Designing a minibinder against UPF0102 protein DDZ66_07935

The target is UPF0102 protein DDZ66_07935, from Bacillota.

Target sequence: MNLGEQLAKEYLLGQGLQFVEANFRLRMGEIDLIMKDGETLVFVEVKYRTSERWGTSVEQVTGRKIQKIKRVAQGYLQGYFQDAPYVRFDVIGISPCGAGYRFNWVKGAFE

Starting binder sequence: HKLTKEQKEVIDYAAKEFLKGNTPEIRKKVSKKVNKAFKGNKQAMHLLRGALKGSEELKEDLKDNYPEIAEALKKAREKYKKEQ

Predicted structure:
Amino acid sequence: MNLGEQLAKEYLLGQGLQFVEANFRLRMGEIDLIMKDGETLVFVEVKYRTSERWGTSVEQVTGRKIQKIKRVAQGYLQGYFQDAPYVRFDVIGISPCGAGYRFNWVKGAFE
Amino acid sequence: HKLTKEQKEVIDYAAKEFLKGNTPEIRKKVSKKVNKAFKGNKQAMHLLRGALKGSEELKEDLKDNYPEIAEALKKAREKYKKEQ
Repeated sequence: MNLGEQLAKEYLLGQGLQFVEANFRLRMGEIDLIMKDGETLVFVEVKYRTSERWGTSVEQVTGRKIQKIKRVAQGYLQGYFQDAPYVRFDVIGISPCGAGYRFNWVKGAFE
Repeated sequence: HKLTKEQKEVIDYAAKEFLKGNTPEIRKKVSKKVNKAFKGNKQAMHLLRGALKGSEELKEDLKDNYPEIAEALKKAREKYKKEQ
């Protein structure tokens, strides 16, 4: 798990989500984080920036990346034995901010 | 690399149970045993579970990444289909 993923995990745990796993991989791609928000299974794409930015409003994921994430998530659900969950796709942006980090969490960033 | 006796027994058990169907009760019973026998290898657990549910995609990933598990599952399925 890289620094951005560790920071995202710790941030989301602090927001009350539960950790499921990191770096779930199939042949076509990988999901950075899988979390639970109540009964909702949340697939999280982590965007880590190397520079400090103020006023950044929207985390962007390309349409090609979105389709890849959806296909990997579908594969995860095919191996999921629990009751059918609600599913959500989130994006979380992380950038340096002084001595710490700024988090930009976009719930339900795509469907 | 080599499956433990417990892992072989769980794969055999899972194959037999899933011939009965893919019900919540069967998934719960199989998951309990799979989680115990494959503790610490969540990818193997997911791929095996997907193969048990009939996912061709996860079955292929299982063959590629865990050929010993895939072979044990194939043999168990063949065994119990003949015993029907």

All the structures and binding effects here are computed, not measured, and could be mistaken.

The first trial makes the change S55E in a binder loop, and the variant is predicted to bind less well than the starting design. Glutamate adds length and negative charge, but neither version settles into a reliable position on the target, so contacts cannot explain the drop. The starting design remains the template, the best design so far and the base for each new change.

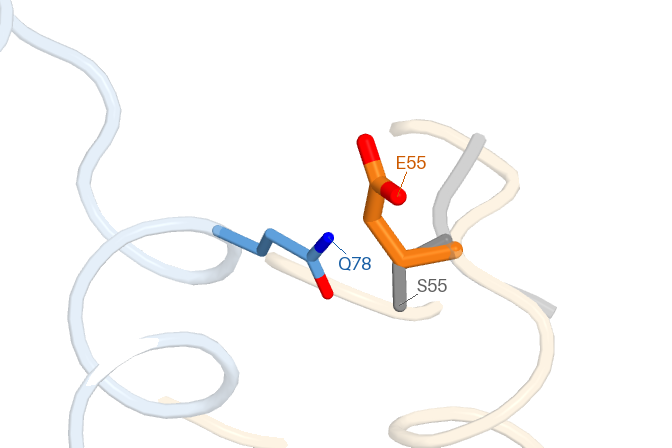
S55E near target Gln78, with the old side chain in gray, the new one in orange and target residues in blue. These views use one predicted model apiece and draw its polar contacts as dashes; the description keeps to bonds found in a majority of the models.

The L58N variant, altered in the binder's fourth helix, is expected to bind less strongly. A hydrophobic side chain becomes a small polar one, though with the binding mode still uncertain, no particular contact can be blamed. Leu58 stays.

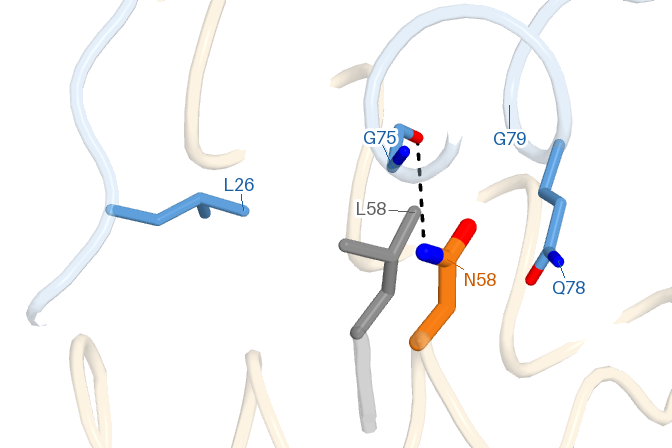
L58N with target Leu26, Gly75, Gln78 and Gly79.

For E57P, also in the fourth helix, the predicted effect on binding is neutral. Proline removes a charge and often disturbs helices, but the binder lacks a clear placement with either residue. The template keeps Glu57.

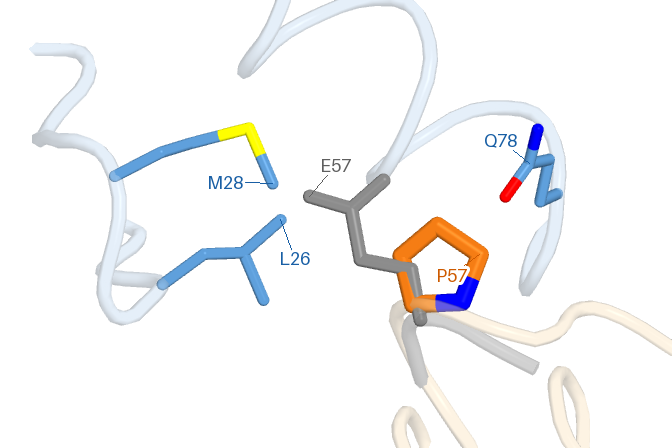
E57P with target Leu26, Met28 and Gln78.

With R49H in the third helix, modelled engagement with the target fades. Histidine is shorter than arginine and mostly uncharged. There is still no dependable interface to inspect, and the change is dropped.

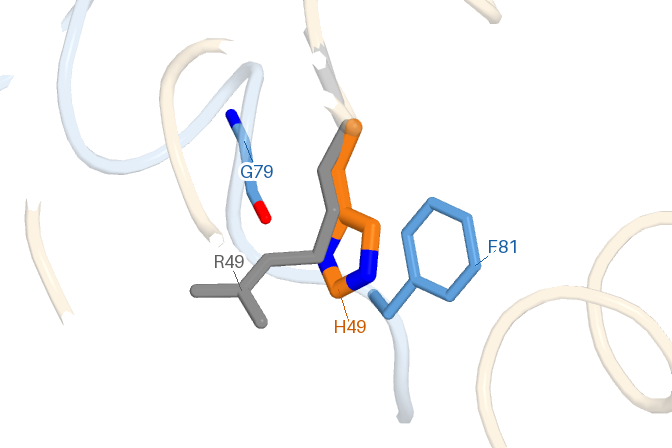
R49H with target Gly79 and Phe81.

As a result of D61Y, predicted affinity is neither gained nor lost. Swapping a short acid for an aromatic ring in the fourth helix leaves the docking unresolved, and the template is unchanged.

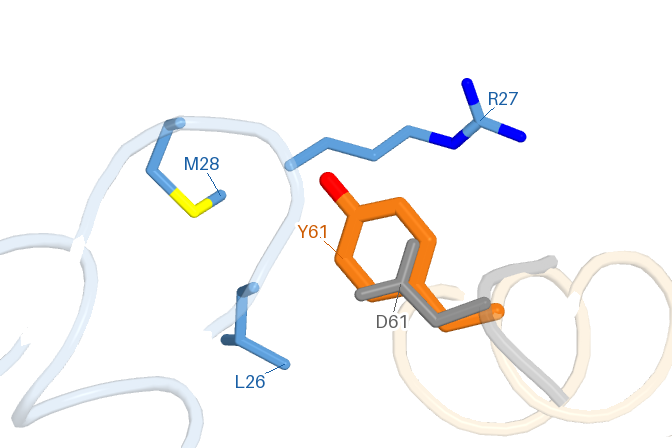
D61Y with target Leu26, Arg27 and Met28.

Computationally, the binder carrying G50Q compares unfavorably with the template. Glutamine adds bulk to the third helix where there was no side chain. Crowding is possible, but neither model is certain enough to show it. Gly50 stays.

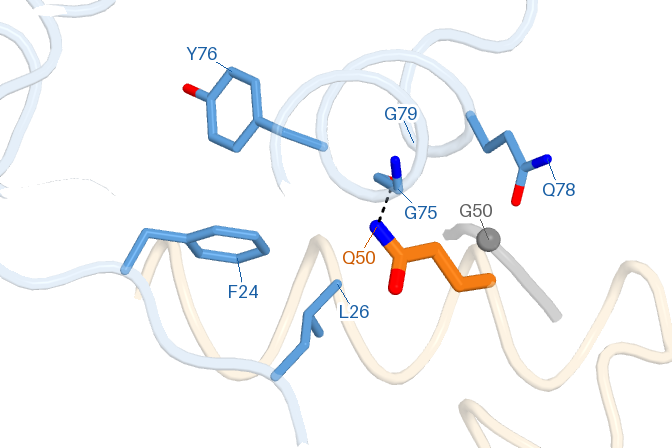
G50Q with target Phe24, Leu26, Gly75, Tyr76, Gln78 and Gly79.

The variant combining H46I and D61E is predicted to bind more strongly, and a well-defined complex now appears. Ile46, in the binder's third helix, rests against the target's Phe24, on a strand, and Tyr76, on a helix. Binder Glu61 lies against target Leu26 and Arg27, forming a salt bridge with that arginine and a hydrogen bond to its backbone.

Both changes make chemical sense: isoleucine offers a hydrophobic surface to two aromatic rings, and glutamate reaches one carbon farther than aspartate. Because they arrive together, neither can take the credit alone. Both enter the template.

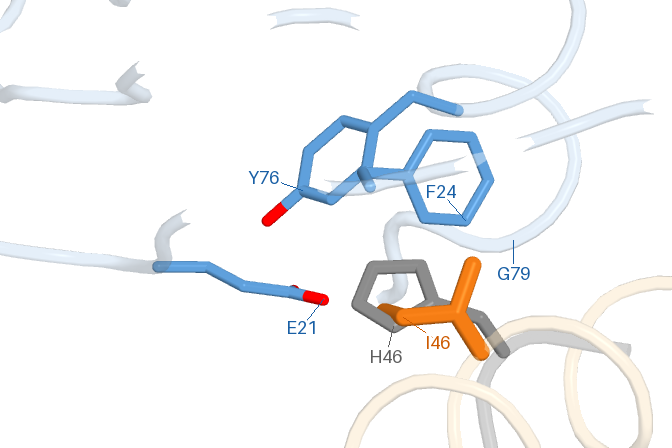
H46I with target Glu21, Phe24, Tyr76 and Gly79.

For R49I together with L58N, the predicted effect is strongly unfavorable. In the template, binder Arg49 presses against target Gly79 and Phe81, while binder Leu58 meets target Leu26, Gly75 and Gln78. With both replaced, the defined binding mode disappears. Isoleucine may lack the reach and asparagine the hydrophobic surface, but their shares of the loss cannot be separated. Neither is kept.

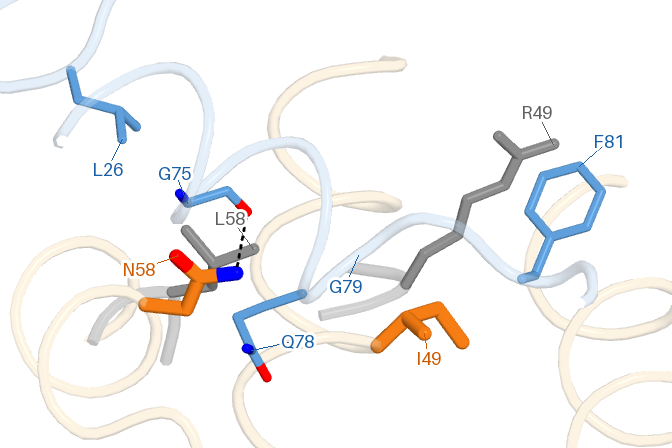
L58N and R49I with target Leu26, Gly75, Gln78, Gly79 and Phe81.

With D64E in the fourth helix, engagement is expected to remain steady. Binder Asp64 forms a salt bridge with target Arg27, whereas Glu64 finds no lasting partner. That bridge seems dispensable, perhaps because binder Glu61 already pairs with the same arginine. The template retains Asp64.

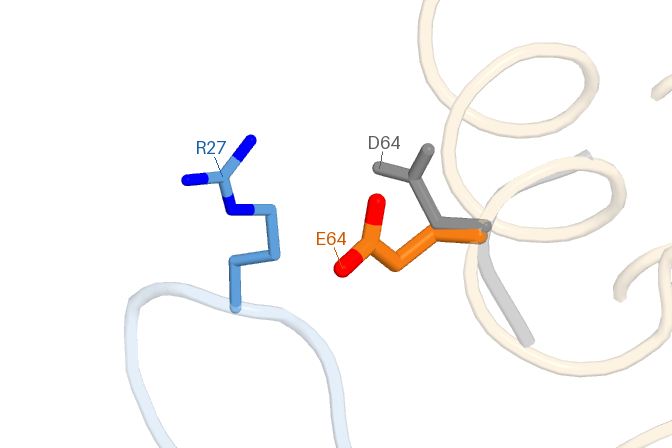
D64E with target Arg27.

As a result of F18W and E57A, predicted affinity drops. Phe18, in the binder's first helix, sits against target Phe81, and binder Glu57 hydrogen-bonds to target Gln78. The double variant no longer docks convincingly. Tryptophan could be too bulky, and alanine's side chain cannot make the hydrogen bond, so either or both might be responsible. The pair is discarded.

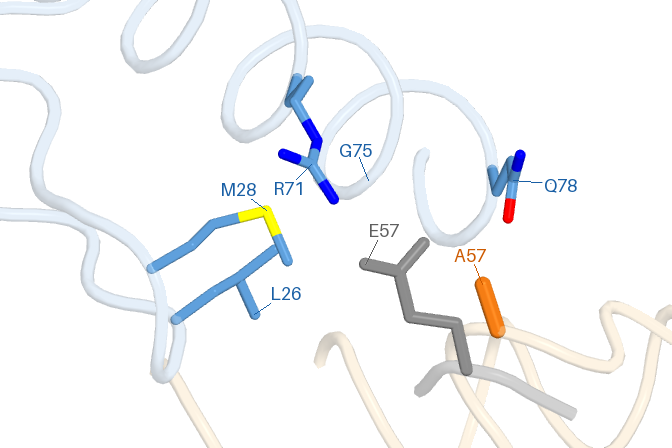
E57A with target Leu26, Met28, Arg71, Gly75 and Gln78.

The binder carrying I46Q is computed to bind far better than the template. Like isoleucine, Gln46 lies against target Phe24 and Tyr76, but it also reaches Gly79 and hydrogen-bonds to the backbone of both Tyr76 and Gly79. Elsewhere, binder Leu47 gains contact with target Phe24, and binder Glu57 forms a salt bridge with target Arg71.

A site flanked by aromatic rings can look purely hydrophobic, yet this one also offers polar backbone groups. Glutamine plausibly serves both, with its carbon chain for packing and its amide for hydrogen bonds. Gln46 joins the template.

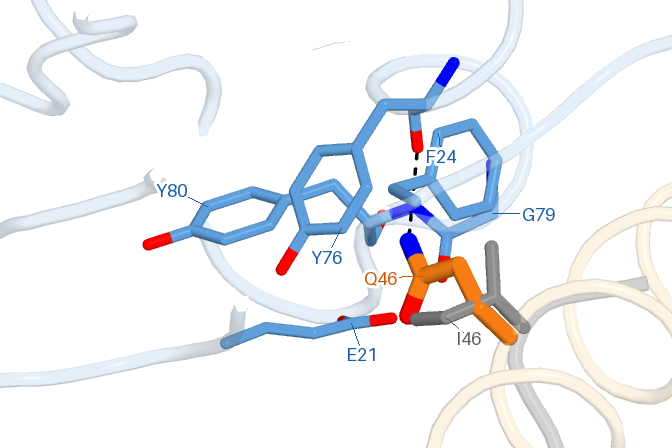
I46Q with target Glu21, Phe24, Tyr76, Gly79 and Tyr80.

The N65Q variant is expected to bind more strongly. Asn65, in the binder's fourth helix, has no consistent contact with the target, while Gln65 hydrogen-bonds to the backbone of target Arg25. One extra carbon seems to bring the same amide group within reach of that strand.

Binder Gln43 also comes to rest against target Arg25. Binder Lys53 stops packing against target Gln78, and binder Leu58 parts from target Leu26, but the balance is predicted to be favorable. Gln65 is carried forward.

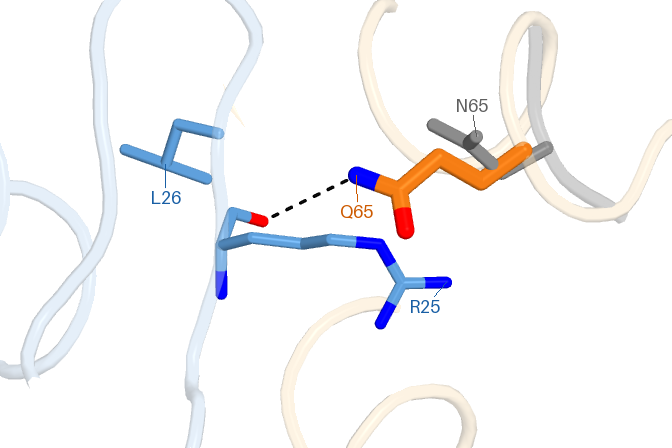
N65Q with target Arg25 and Leu26.

For R27L with L58F, the predicted effect is a large loss of binding. The binder's own Arg27, in its second helix, lies against target Phe81 and hydrogen-bonds to its backbone, a bond leucine's side chain cannot make. Binder Leu58 fits against target Gly75 and Gln78, where a phenyl ring may be too large. The variant has no reliable docking position, and the cause cannot be pinned on one change. Both are rejected.

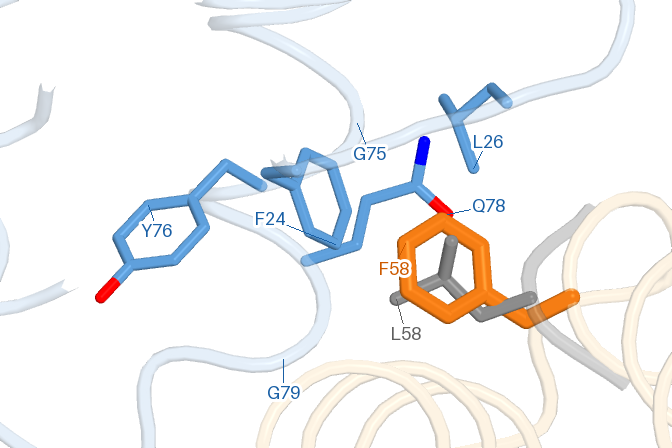
L58F with target Phe24, Leu26, Gly75, Tyr76, Gln78 and Gly79.

With K42G in the third helix, modelled engagement holds steady. Binder Lys42 hydrogen-bonds to the backbone of target Val20 and leans on Glu21, whereas glycine only grazes Glu21. Losing the whole side chain has little predicted cost, suggesting these contacts add little. With no clear gain, Lys42 stays.

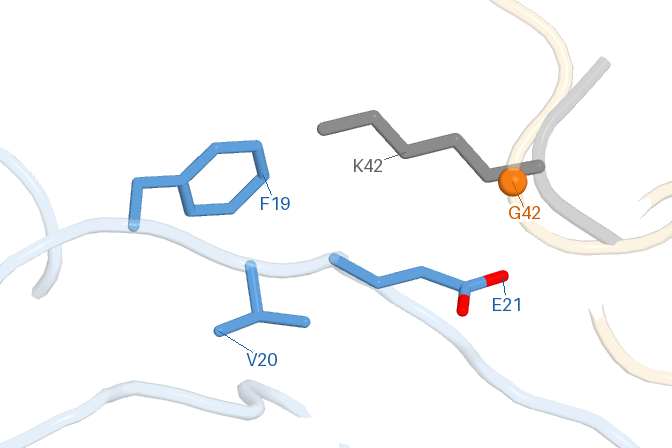
K42G with target Phe19, Val20 and Glu21.

As a result of R49T, predicted affinity falls sharply. Threonine still touches target Gly79 and Phe81, as arginine does, but the surrounding contacts shift. Binder Gln43, Gln46 and Lys53 lose their packing against target Arg25, Gly79 and Phe81, respectively. Binder Arg27 gains a salt bridge with target Asp83, and binder Val34 meets target Phe81, evidently without making up the difference. The shorter side chain may let the interface settle less favorably. Arg49 is retained.

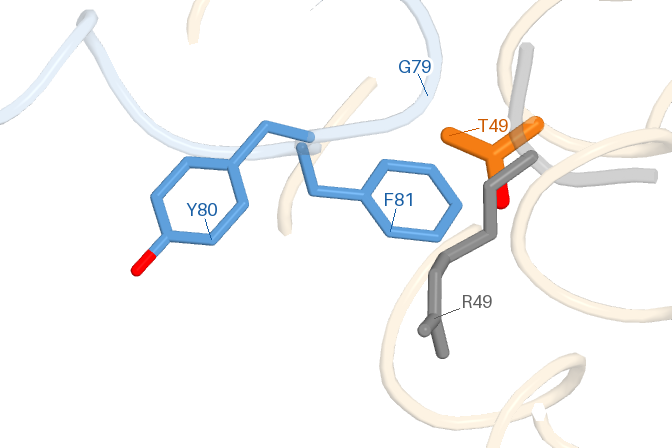
R49T with target Gly79, Tyr80 and Phe81.

The binder carrying R49E is computed to bind far less well than the template. Glutamate reverses the charge and keeps contact with target Phe81, but loses Gly79. Histidine, isoleucine, threonine and glutamate are all shorter than arginine and lack its firm positive charge. Reach, charge or both may therefore matter, although Arg49 shows no salt bridge to the target. The template is unchanged.

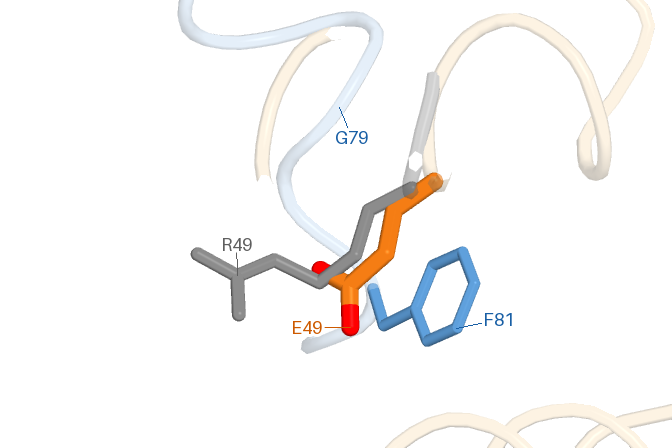
R49E with target Gly79 and Phe81.

The K53I variant is predicted to bind less strongly. Lys53, in the binder's third helix, packs against target Phe81 and hydrogen-bonds to the backbone of Gln78 and Tyr80. Isoleucine preserves only the packing. Binder Arg49 gains a hydrogen bond to the backbone of target Gly79, but binder Ser31 and Gln43 lose their packing against target Phe81 and Arg25, respectively. Lysine's amino group seems to matter here, perhaps because it suits the backbone carbonyls where the target helix ends. Lys53 stays.

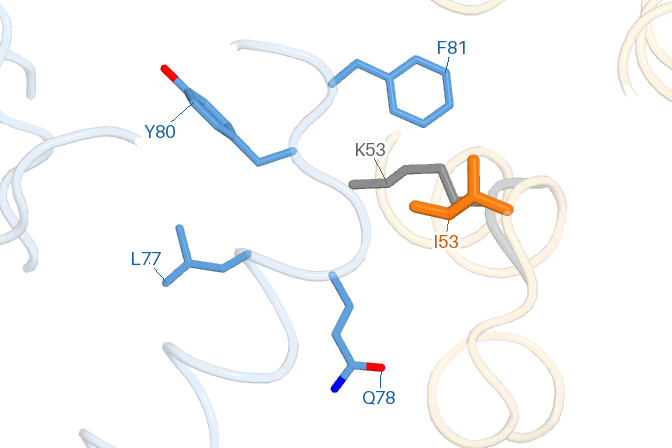
K53I with target Leu77, Gln78, Tyr80 and Phe81.

The best design overall is the template carrying H46Q (reached by way of isoleucine), D61E and N65Q. It has a confidently modelled interface and is predicted to bind far better than the starting design.

Final binder sequence: HKLTKEQKEVIDYAAKEFLKGNTPEIRKKVSKKVNKAFKGNKQAMQLLRGALKGSEELKEELKDQYPEIAEALKKAREKYKKEQ

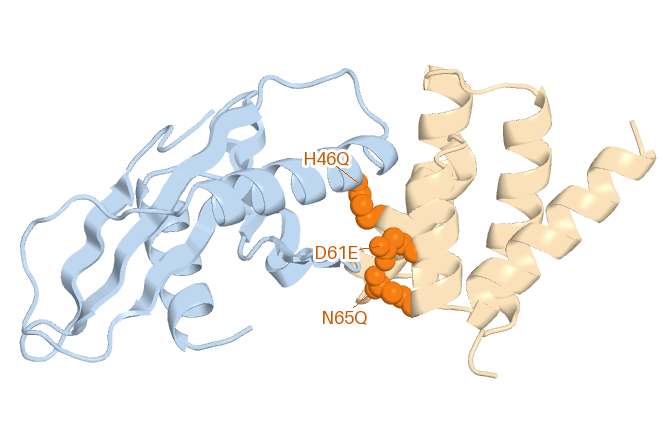
The final complex, with the target in pale blue, the binder in pale orange and the side chains that differ from the start as orange spheres.

Against this target, the predictions favor long side chains that pack along their length and hydrogen-bond to backbone at their tips. Glutamine at binder position 46 is the clearest case, covering target Phe24 and Tyr76 while bonding to Tyr76 and Gly79. Along the target's Arg25 to Arg27 stretch, the models favor glutamine at binder position 65 and support glutamate at 61, though the latter is never tested alone.

Target Phe81 is surrounded by binder Phe18, Arg27, Val30, Ser31, Arg49 and Lys53, with the strongest evidence for keeping arginine at 49 and lysine at 53. On the target helix, binder Ser55, Glu57 and Leu58 meet Gln78, and Glu57 also pairs with Arg71. Binder positions 42 and 64 look more forgiving.

The predictions argue against shorter or acidic residues at binder position 49 and against a purely hydrophobic residue such as isoleucine at 46 or 53. More tentatively, they discourage glutamine at 50, glutamate at 55, and asparagine or phenylalanine in place of Leu58.